Antibody Fv variants against a Nitrospira McjB domain protein

The target was a Microcin J25-processing protein McjB C-terminal domain-containing protein from Nitrospira, or possibly one domain of it. The site comprised a helix rich in charged residues, neighbouring loops and the N-terminus.

Target sequence: MSGLVSKYVTIAQAGATILRVRWLSRRRKLPQVLAILSRAATVTVGSRTRIDDAVYYTDRWLELFPFQARGNCFPRTLALYSIARRAGYPVQFHCGVRRRGSGLDGHAWLTLNGSAFYEMNEDWKSFTVTFSYTV

Starting design: VH: QITLKESGPTLVKPTQTLTLTCTVSGFSRKYPKDNWIRQPPGKALEWLGVISQLGQKEYNAAFMSRLTITKDNSKNQVVLTMNNMDPVDTATYYCARSYLSGGSNGFIYWGQGTLVTVSS VL: DIQMTQSPSSLSASVGDRVTITCKASQDIDGYLAWYQQKPGKAPKLLIYDADNRHTGVPDRFSGSGYGTDFTFTISSLQPEDIATYFCQQLDDYPFTFGQGTKLEIK

Computed backbone of the complex, before any changes:
Amino acid sequence: MSGLVSKYVTIAQAGATILRVRWLSRRRKLPQVLAILSRAATVTVGSRTRIDDAVYYTDRWLELFPFQARGNCFPRTLALYSIARRAGYPVQFHCGVRRRGSGLDGHAWLTLNGSAFYEMNEDWKSFTVTFSYTV
Amino acid sequence: QITLKESGPTLVKPTQTLTLTCTVSGFSRKYPKDNWIRQPPGKALEWLGVISQLGQKEYNAAFMSRLTITKDNSKNQVVLTMNNMDPVDTATYYCARSYLSGGSNGFIYWGQGTLVTVSS
Amino acid sequence: DIQMTQSPSSLSASVGDRVTITCKASQDIDGYLAWYQQKPGKAPKLLIYDADNRHTGVPDRFSGSGYGTDFTFTISSLQPEDIATYFCQQLDDYPFTFGQGTKLEIK
């Protein structure tokens, strides 16, 4: 398959994953969504470059959707979870809160072997974990 | 269009720690990945590791125990630290930029390289 | 690690000749392969990305092909300035390994 055809397939798959994750999130509670997304996992670890590309296009798709002040972190994190699990990467899902003035910030993120998985900087470490999902 | 330049010591004694800095200048598109590669004299290129704008770090397992790559976004610098240098680590060290995605999956921009000699 | 086996290790050809260099990956890398040119004392220069796409500014005489494990790099009509060492690199998974190189000389 030429690089150009593979690129368009990756773009379409990223978009479909975002839609699937949003649809599942409307119909199921978070632990059920993660369980469903985990069923497609493989034992053979796939290409890291394909995941890099999928993450890039996932972020491009999320830039196109209007979003309220909270941003896209939950849909993004669930989409990346689906992508990583399908590619055989045993990522762990976390979400948590931190104090922000008089209120709370919420965030979701992934780790792989204790290290951040496509998270900028070490900012995720400032959050107190309220929920984690491990298989 | 961007320019990468490696800087640091050119002579290091065995067991010492090498610190090399890659300074990036110019306009760049989003989601760069900055790689370190070395080439021993007359030998093949060896990929050492990468750090991405999204914070993902990956190291070649052969060097993982003594290699650290960090990034200072305020200075546009990527730093390689390699502990316990040995004469076999004598090589030209390059930094090179690739991108997370966007139509090219190659190392598009390379620094000139800096020869690091490890000798008593 | 994905091993990249490049052949031949060296090659002499005349100006105008068609030159072919091959790379074989130890496992399927789809099309995640790049070709570089390196002249003595210089950094590598990207020629081909994604197995068959010429990087901007690269002359039409350079081309690449292949998918999966077997890849070919071709110079359709060798020029004097093409004296260099040529490397393939897989970009499918870490570590991003390089072939050992092919030294190209003019007869």

Nothing was measured in a laboratory: all structures were predicted, and each effect was judged from the modelled interface. Residues are numbered sequentially along each chain.

In the starting model, heavy-chain Lys33, heavy-chain Glu58 and light-chain Asp30 formed salt bridges with target Asp52, Arg48 and Arg50, respectively. Each variant was built on the working design, the best up to that point. Mutations came in pairs, so individual effects could only be inferred.

Heavy-chain S52Y with light-chain Y94G ranked higher than the start and became the working design. Where the serine had made no steady contact, heavy-chain Tyr52 packed against and hydrogen-bonded to target Arg48 and Asp52. This probably outweighed the loss of light-chain Tyr94 packing on the same arginine.

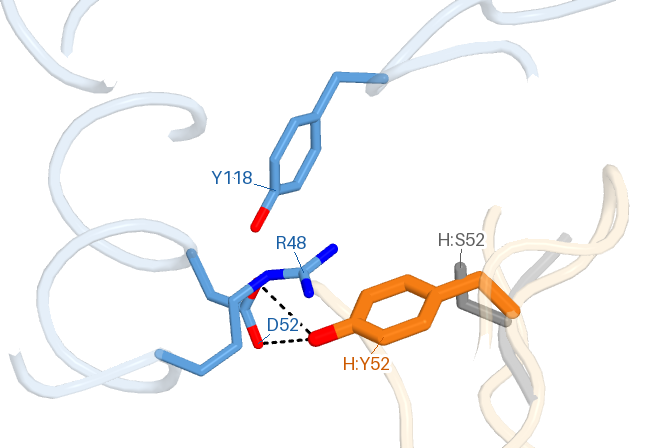
Heavy-chain S52Y is shown with the old side chain in gray, overlaid on the new pose, the new one in orange, and target Arg48, Asp52 and Tyr118 in blue. In every panel, a dashed line is a polar contact in that particular model; the text goes by what most predictions agree on, which may be fewer bonds.

The modelled interface deteriorated with heavy-chain G102I and G103N, which were dropped. The isoleucine reached target Lys7 and Tyr57, but heavy-chain position 103 lost its backbone hydrogen bond to target Asp53. Glycine may have allowed a CDR-H3 shape that larger residues resisted.

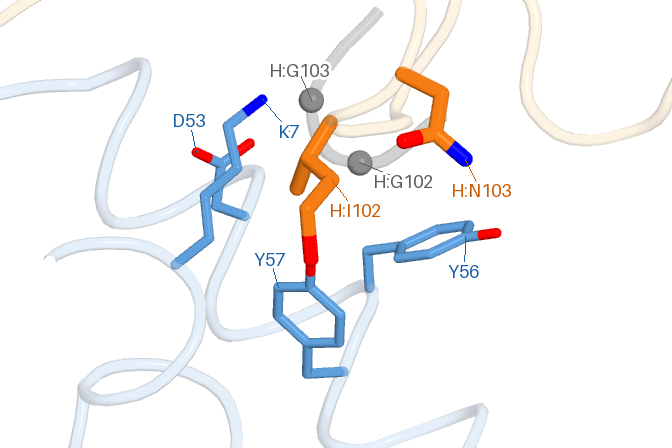
Heavy-chain G102I and G103N appear with target Lys7, Asp53, Tyr56 and Tyr57.

Heavy-chain Y52A with light-chain D30Y ranked far lower. Alanine lost the contacts with target Arg48 and Asp52, while the light-chain tyrosine offered only packing on target Arg50 in place of a salt bridge to it and a hydrogen bond to target Ser6. Losing polar contacts on both chains plausibly explained the large decline.

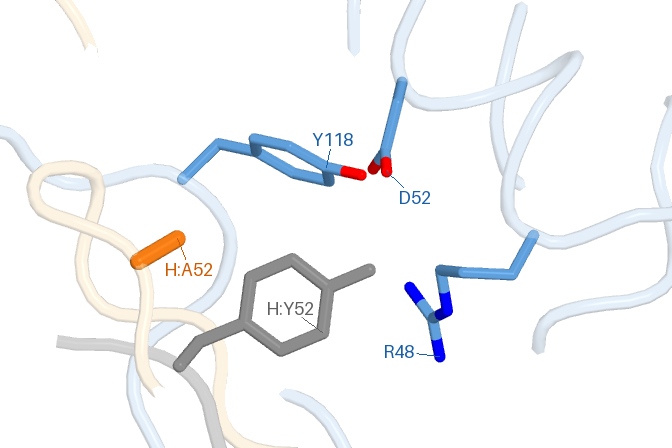
Heavy-chain Y52A is shown beside target Arg48, Asp52 and Tyr118.

Heavy-chain Y52Q with light-chain D30E ranked worse. Glutamine still hydrogen-bonded to target Asp52 but lacked the ring's packing and the bond to target Arg48. Glutamate kept the salt bridge to target Arg50 but lost the bond to target Ser6.

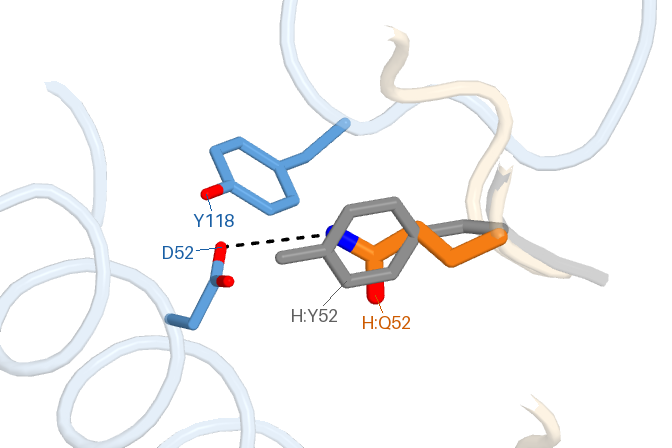
Heavy-chain Y52Q appears with target Asp52 and Tyr118, the old binder overlaid on the new pose.

Combining heavy-chain G55M with light-chain L91D left the ranking about level, and neither was kept. The methionine only grazed target Glu122. Light-chain position 91 still bonded to target Thr49 through its backbone, which may explain why a very different side chain was tolerated.

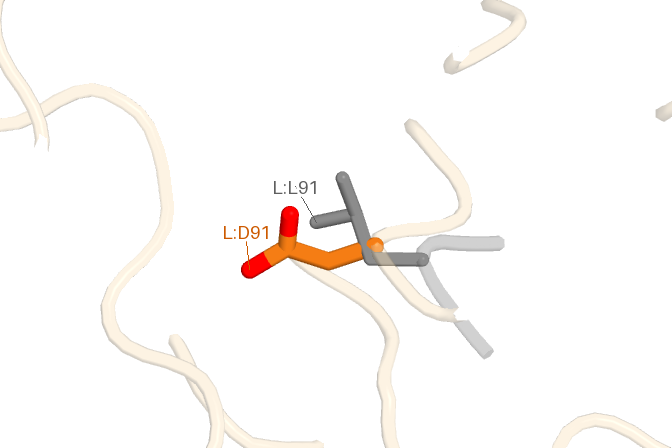
Light-chain L91D is shown with no target residue near enough to draw.

With heavy-chain L54S and light-chain L91A, the modelled interface improved, and both were carried forward. The heavy-chain leucine had rested against target Glu119, Met120 and Asn121, whereas serine packed on target Ala116 and Glu119 and hydrogen-bonded to the alanine's backbone. Heavy-chain Gln53 also gained a bond to the backbone of target Met120, suggesting that a small polar residue helped CDR-H2 fit this loop. Light-chain Ala91 retained the backbone bond to target Thr49.

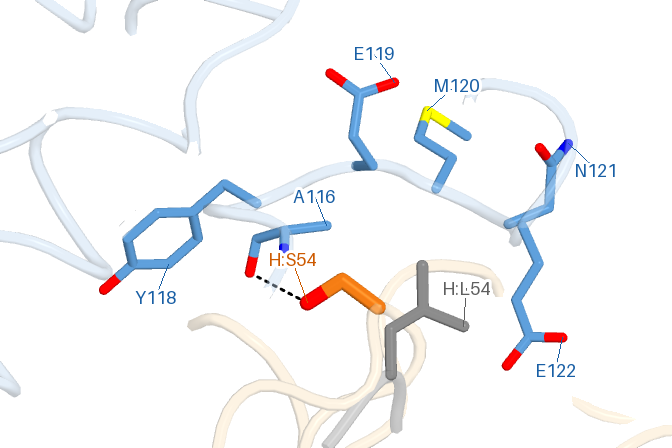
Heavy-chain L54S is shown with target Ala116 and Tyr118 through Glu122.

Heavy-chain G102A and G103L ranked lower. Neither new side chain found a substantial contact, and heavy-chain Ser54 lost its bond to target Ala116, so the added bulk may have shifted the fit elsewhere.

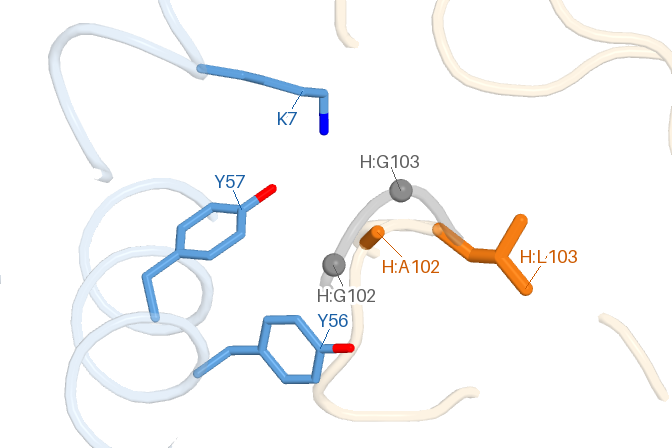
Heavy-chain G102A and G103L appear near target Lys7, Tyr56 and Tyr57.

The variant carrying heavy-chain K33Y and E58F ranked far worse. It could not be placed reliably on the target, leaving its contacts unknown. Uncharged rings could not reproduce the salt bridges to target Asp52 and Arg48, a likely cause.

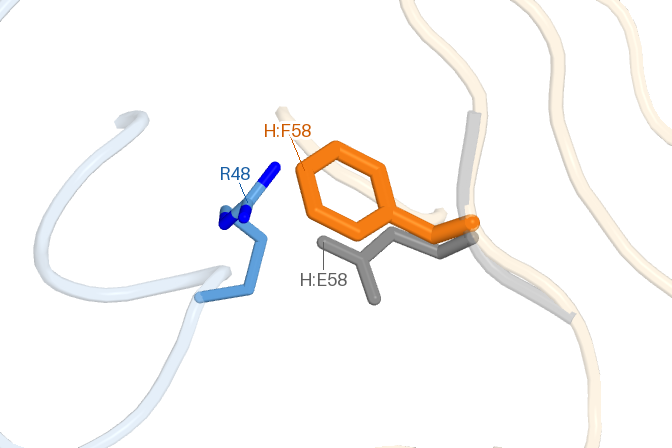
Heavy-chain E58F is overlaid on the earlier design's pose beside target Arg48.

Heavy-chain Y31H with the reversion S54L ranked lower. The tyrosine had hydrogen-bonded to target Asp59 and packed on target Met120, whereas histidine made no lasting contact. Leucine recovered its earlier packing but gave up the bond to target Ala116.

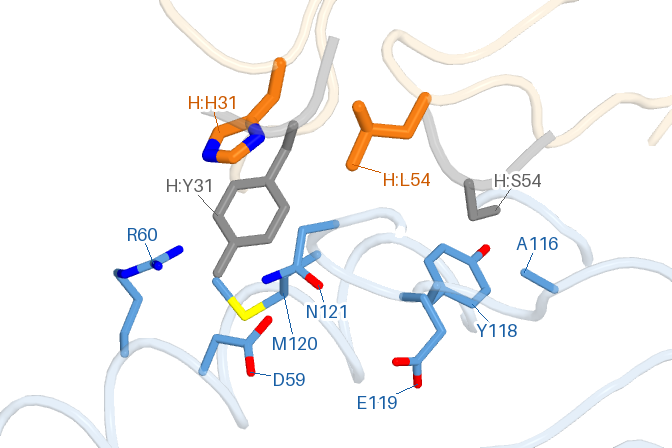
Heavy-chain Y31H and S54L appear with target residues including Asp59, Ala116, Glu119 and Met120.

Pairing heavy-chain S101Q with light-chain Y32N made the modelled interface deteriorate. Glutamine gained packing and a hydrogen bond with target Tyr56. That apparently did not compensate for losing light-chain Tyr32, which had lain against target Thr49 and Arg50 and bonded to target Asp53; the shorter asparagine merely brushed the threonine.

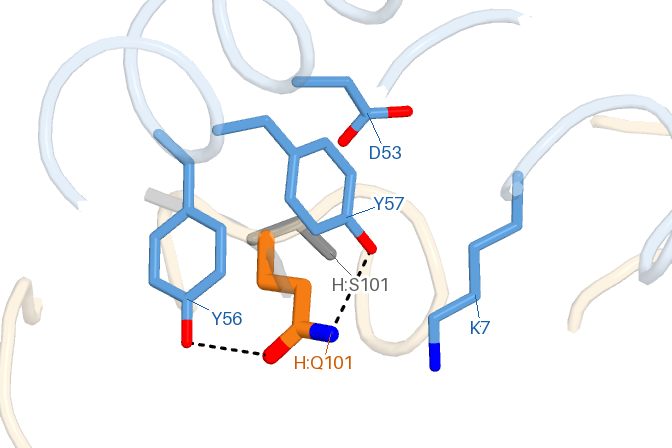
Heavy-chain S101Q is shown with target Lys7, Asp53, Tyr56 and Tyr57.

Heavy-chain S101W with light-chain D92V ranked worse. Tryptophan packed against target Tyr56, and valine preserved the backbone bonds to target Ser47 and Thr49. However, the aspartate's salt bridge to target Arg50 and side-chain bond to target Ser47 disappeared, perhaps costing more than the ring added.

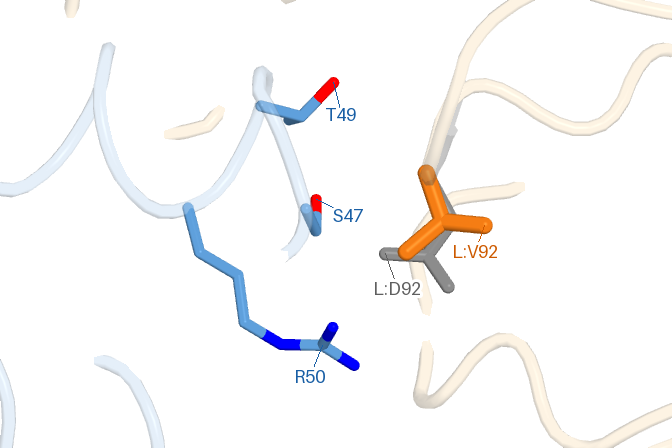
Light-chain D92V appears beside target Ser47, Thr49 and Arg50.

Heavy-chain S54N and G102V together ranked lower. Asparagine bonded to the target backbone at Glu119 instead of Ala116, and heavy-chain Gln53 lost its bond to target Met120. Valine found no steady partner in return.

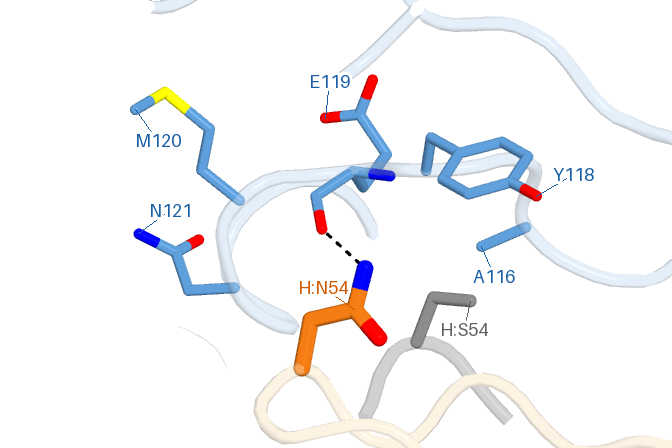
Heavy-chain S54N is shown with target Ala116 and Tyr118 through Asn121.

With heavy-chain L100R and light-chain D30E, the modelled interface deteriorated. Arginine formed a salt bridge with target Asp59 but lost the leucine's packing on target Asp52 and Val55. Heavy-chain Tyr31 also lost its contacts with target Asp59, so the new bridge may simply have displaced existing interactions. Glutamate maintained the pairing with target Arg50.

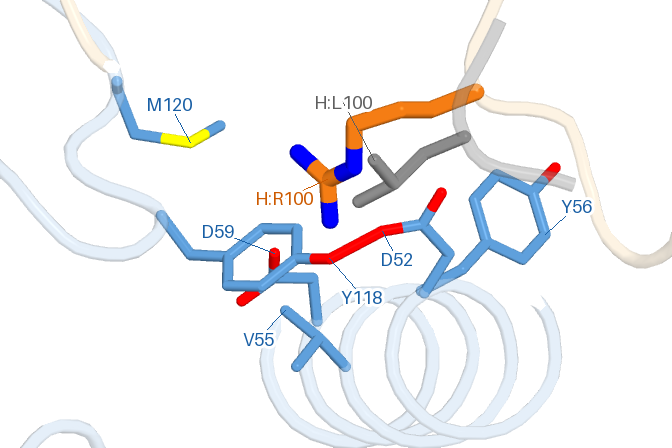
Heavy-chain L100R appears with target residues including Asp52, Val55, Asp59 and Tyr118.

Heavy-chain Y52H with light-chain D93E ranked better and became the working design. Histidine kept only the packing on target Tyr118, giving up target Arg48 and Asp52, and glutamate lost the aspartate's contact with target Ser47. These local changes did not explain the gain, although new hydrogen bonds from heavy-chain Gln56 to the backbone of target Leu112 and Ser115 may have contributed.

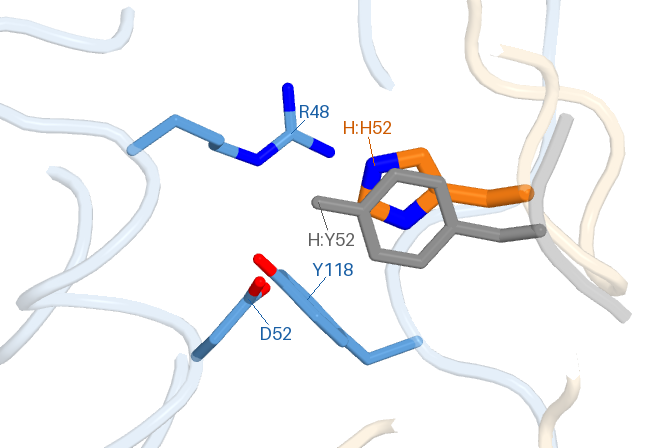
Heavy-chain Y52H is shown beside target Arg48, Asp52 and Tyr118.

Light-chain D30M and A91T ranked lower. Methionine removed the salt bridge to target Arg50, and the threonine's backbone bonded to that arginine instead of target Thr49. Heavy-chain Glu58 also lost its bridge to target Arg48, making reduced charge pairing a plausible cause.

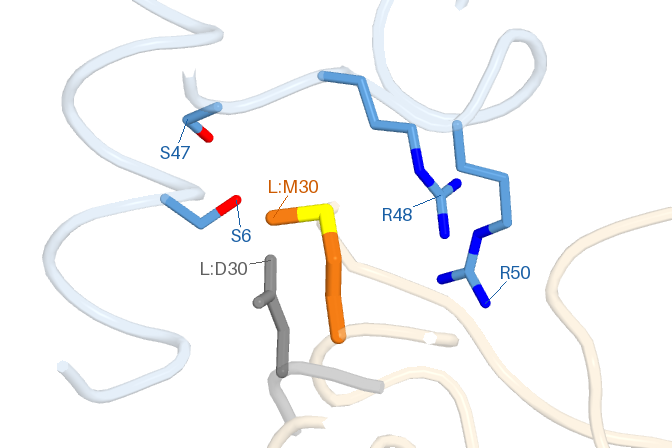
Light-chain D30M appears with target Ser6, Ser47, Arg48 and Arg50.

Heavy-chain Y31P with light-chain A91V ranked worse. Proline still touched target Met120, but neither it nor heavy-chain His52 packed on target Tyr118. Valine kept the backbone bond to target Thr49, so the lost aromatic packing seemed the likelier explanation.

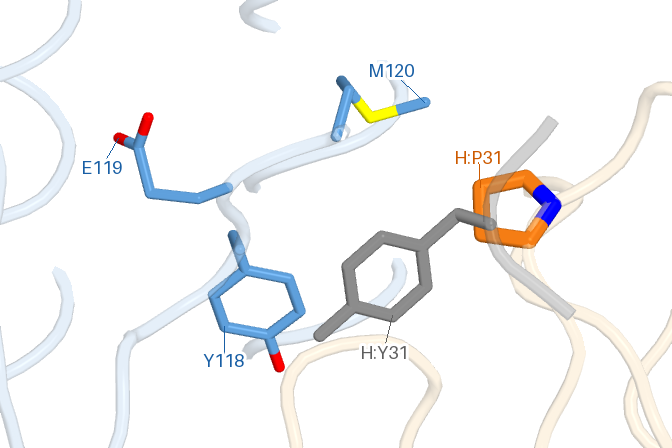
Heavy-chain Y31P is shown with target Tyr118, Glu119 and Met120.

The best design overall carried heavy-chain S52H and L54S and light-chain L91A, D93E and Y94G. It ranked far higher than the start, and its interface was predicted with confidence.

Final design: VH: QITLKESGPTLVKPTQTLTLTCTVSGFSRKYPKDNWIRQPPGKALEWLGVIHQSGQKEYNAAFMSRLTITKDNSKNQVVLTMNNMDPVDTATYYCARSYLSGGSNGFIYWGQGTLVTVSS VL: DIQMTQSPSSLSASVGDRVTITCKASQDIDGYLAWYQQKPGKAPKLLIYDADNRHTGVPDRFSGSGYGTDFTFTISSLQPEDIATYFCQQADEGPFTFGQGTKLEIK

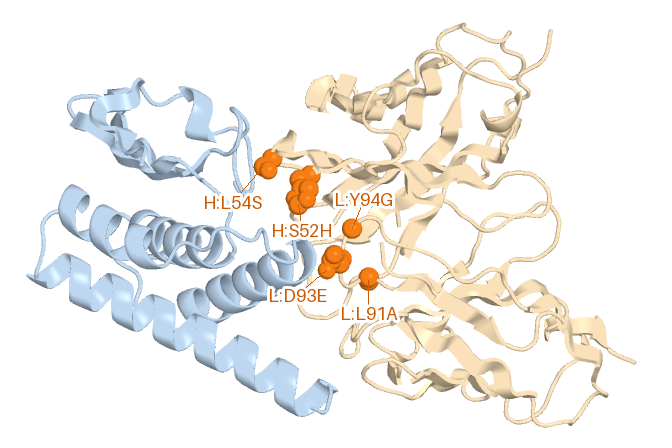
The final complex is shown with the target in pale blue, the binder in pale orange and side chains that differ from the start as orange spheres.

Along the target's charged helix, the predictions favored complementary charges: heavy-chain Lys33 opposite target Asp52, heavy-chain Glu58 opposite target Arg48, and light-chain Asp30 and Asp92 opposite target Arg50. They also favored rings at light-chain Tyr32, against that helix, and at heavy-chain Tyr31 and His52, which joined the nonpolar heavy-chain Leu100 around target Tyr118. The target loop's backbone suited hydrogen-bonding side chains at heavy-chain Gln53, Ser54 and Gln56, while alanine sufficed for the backbone contact at light-chain position 91. With the caveat that no mutation was tested alone, the predictions argued against removing those charges or rings, enlarging heavy-chain Ser54, replacing heavy-chain Gly102 and Gly103, or trading light-chain polar contacts for extra packing on target Tyr56.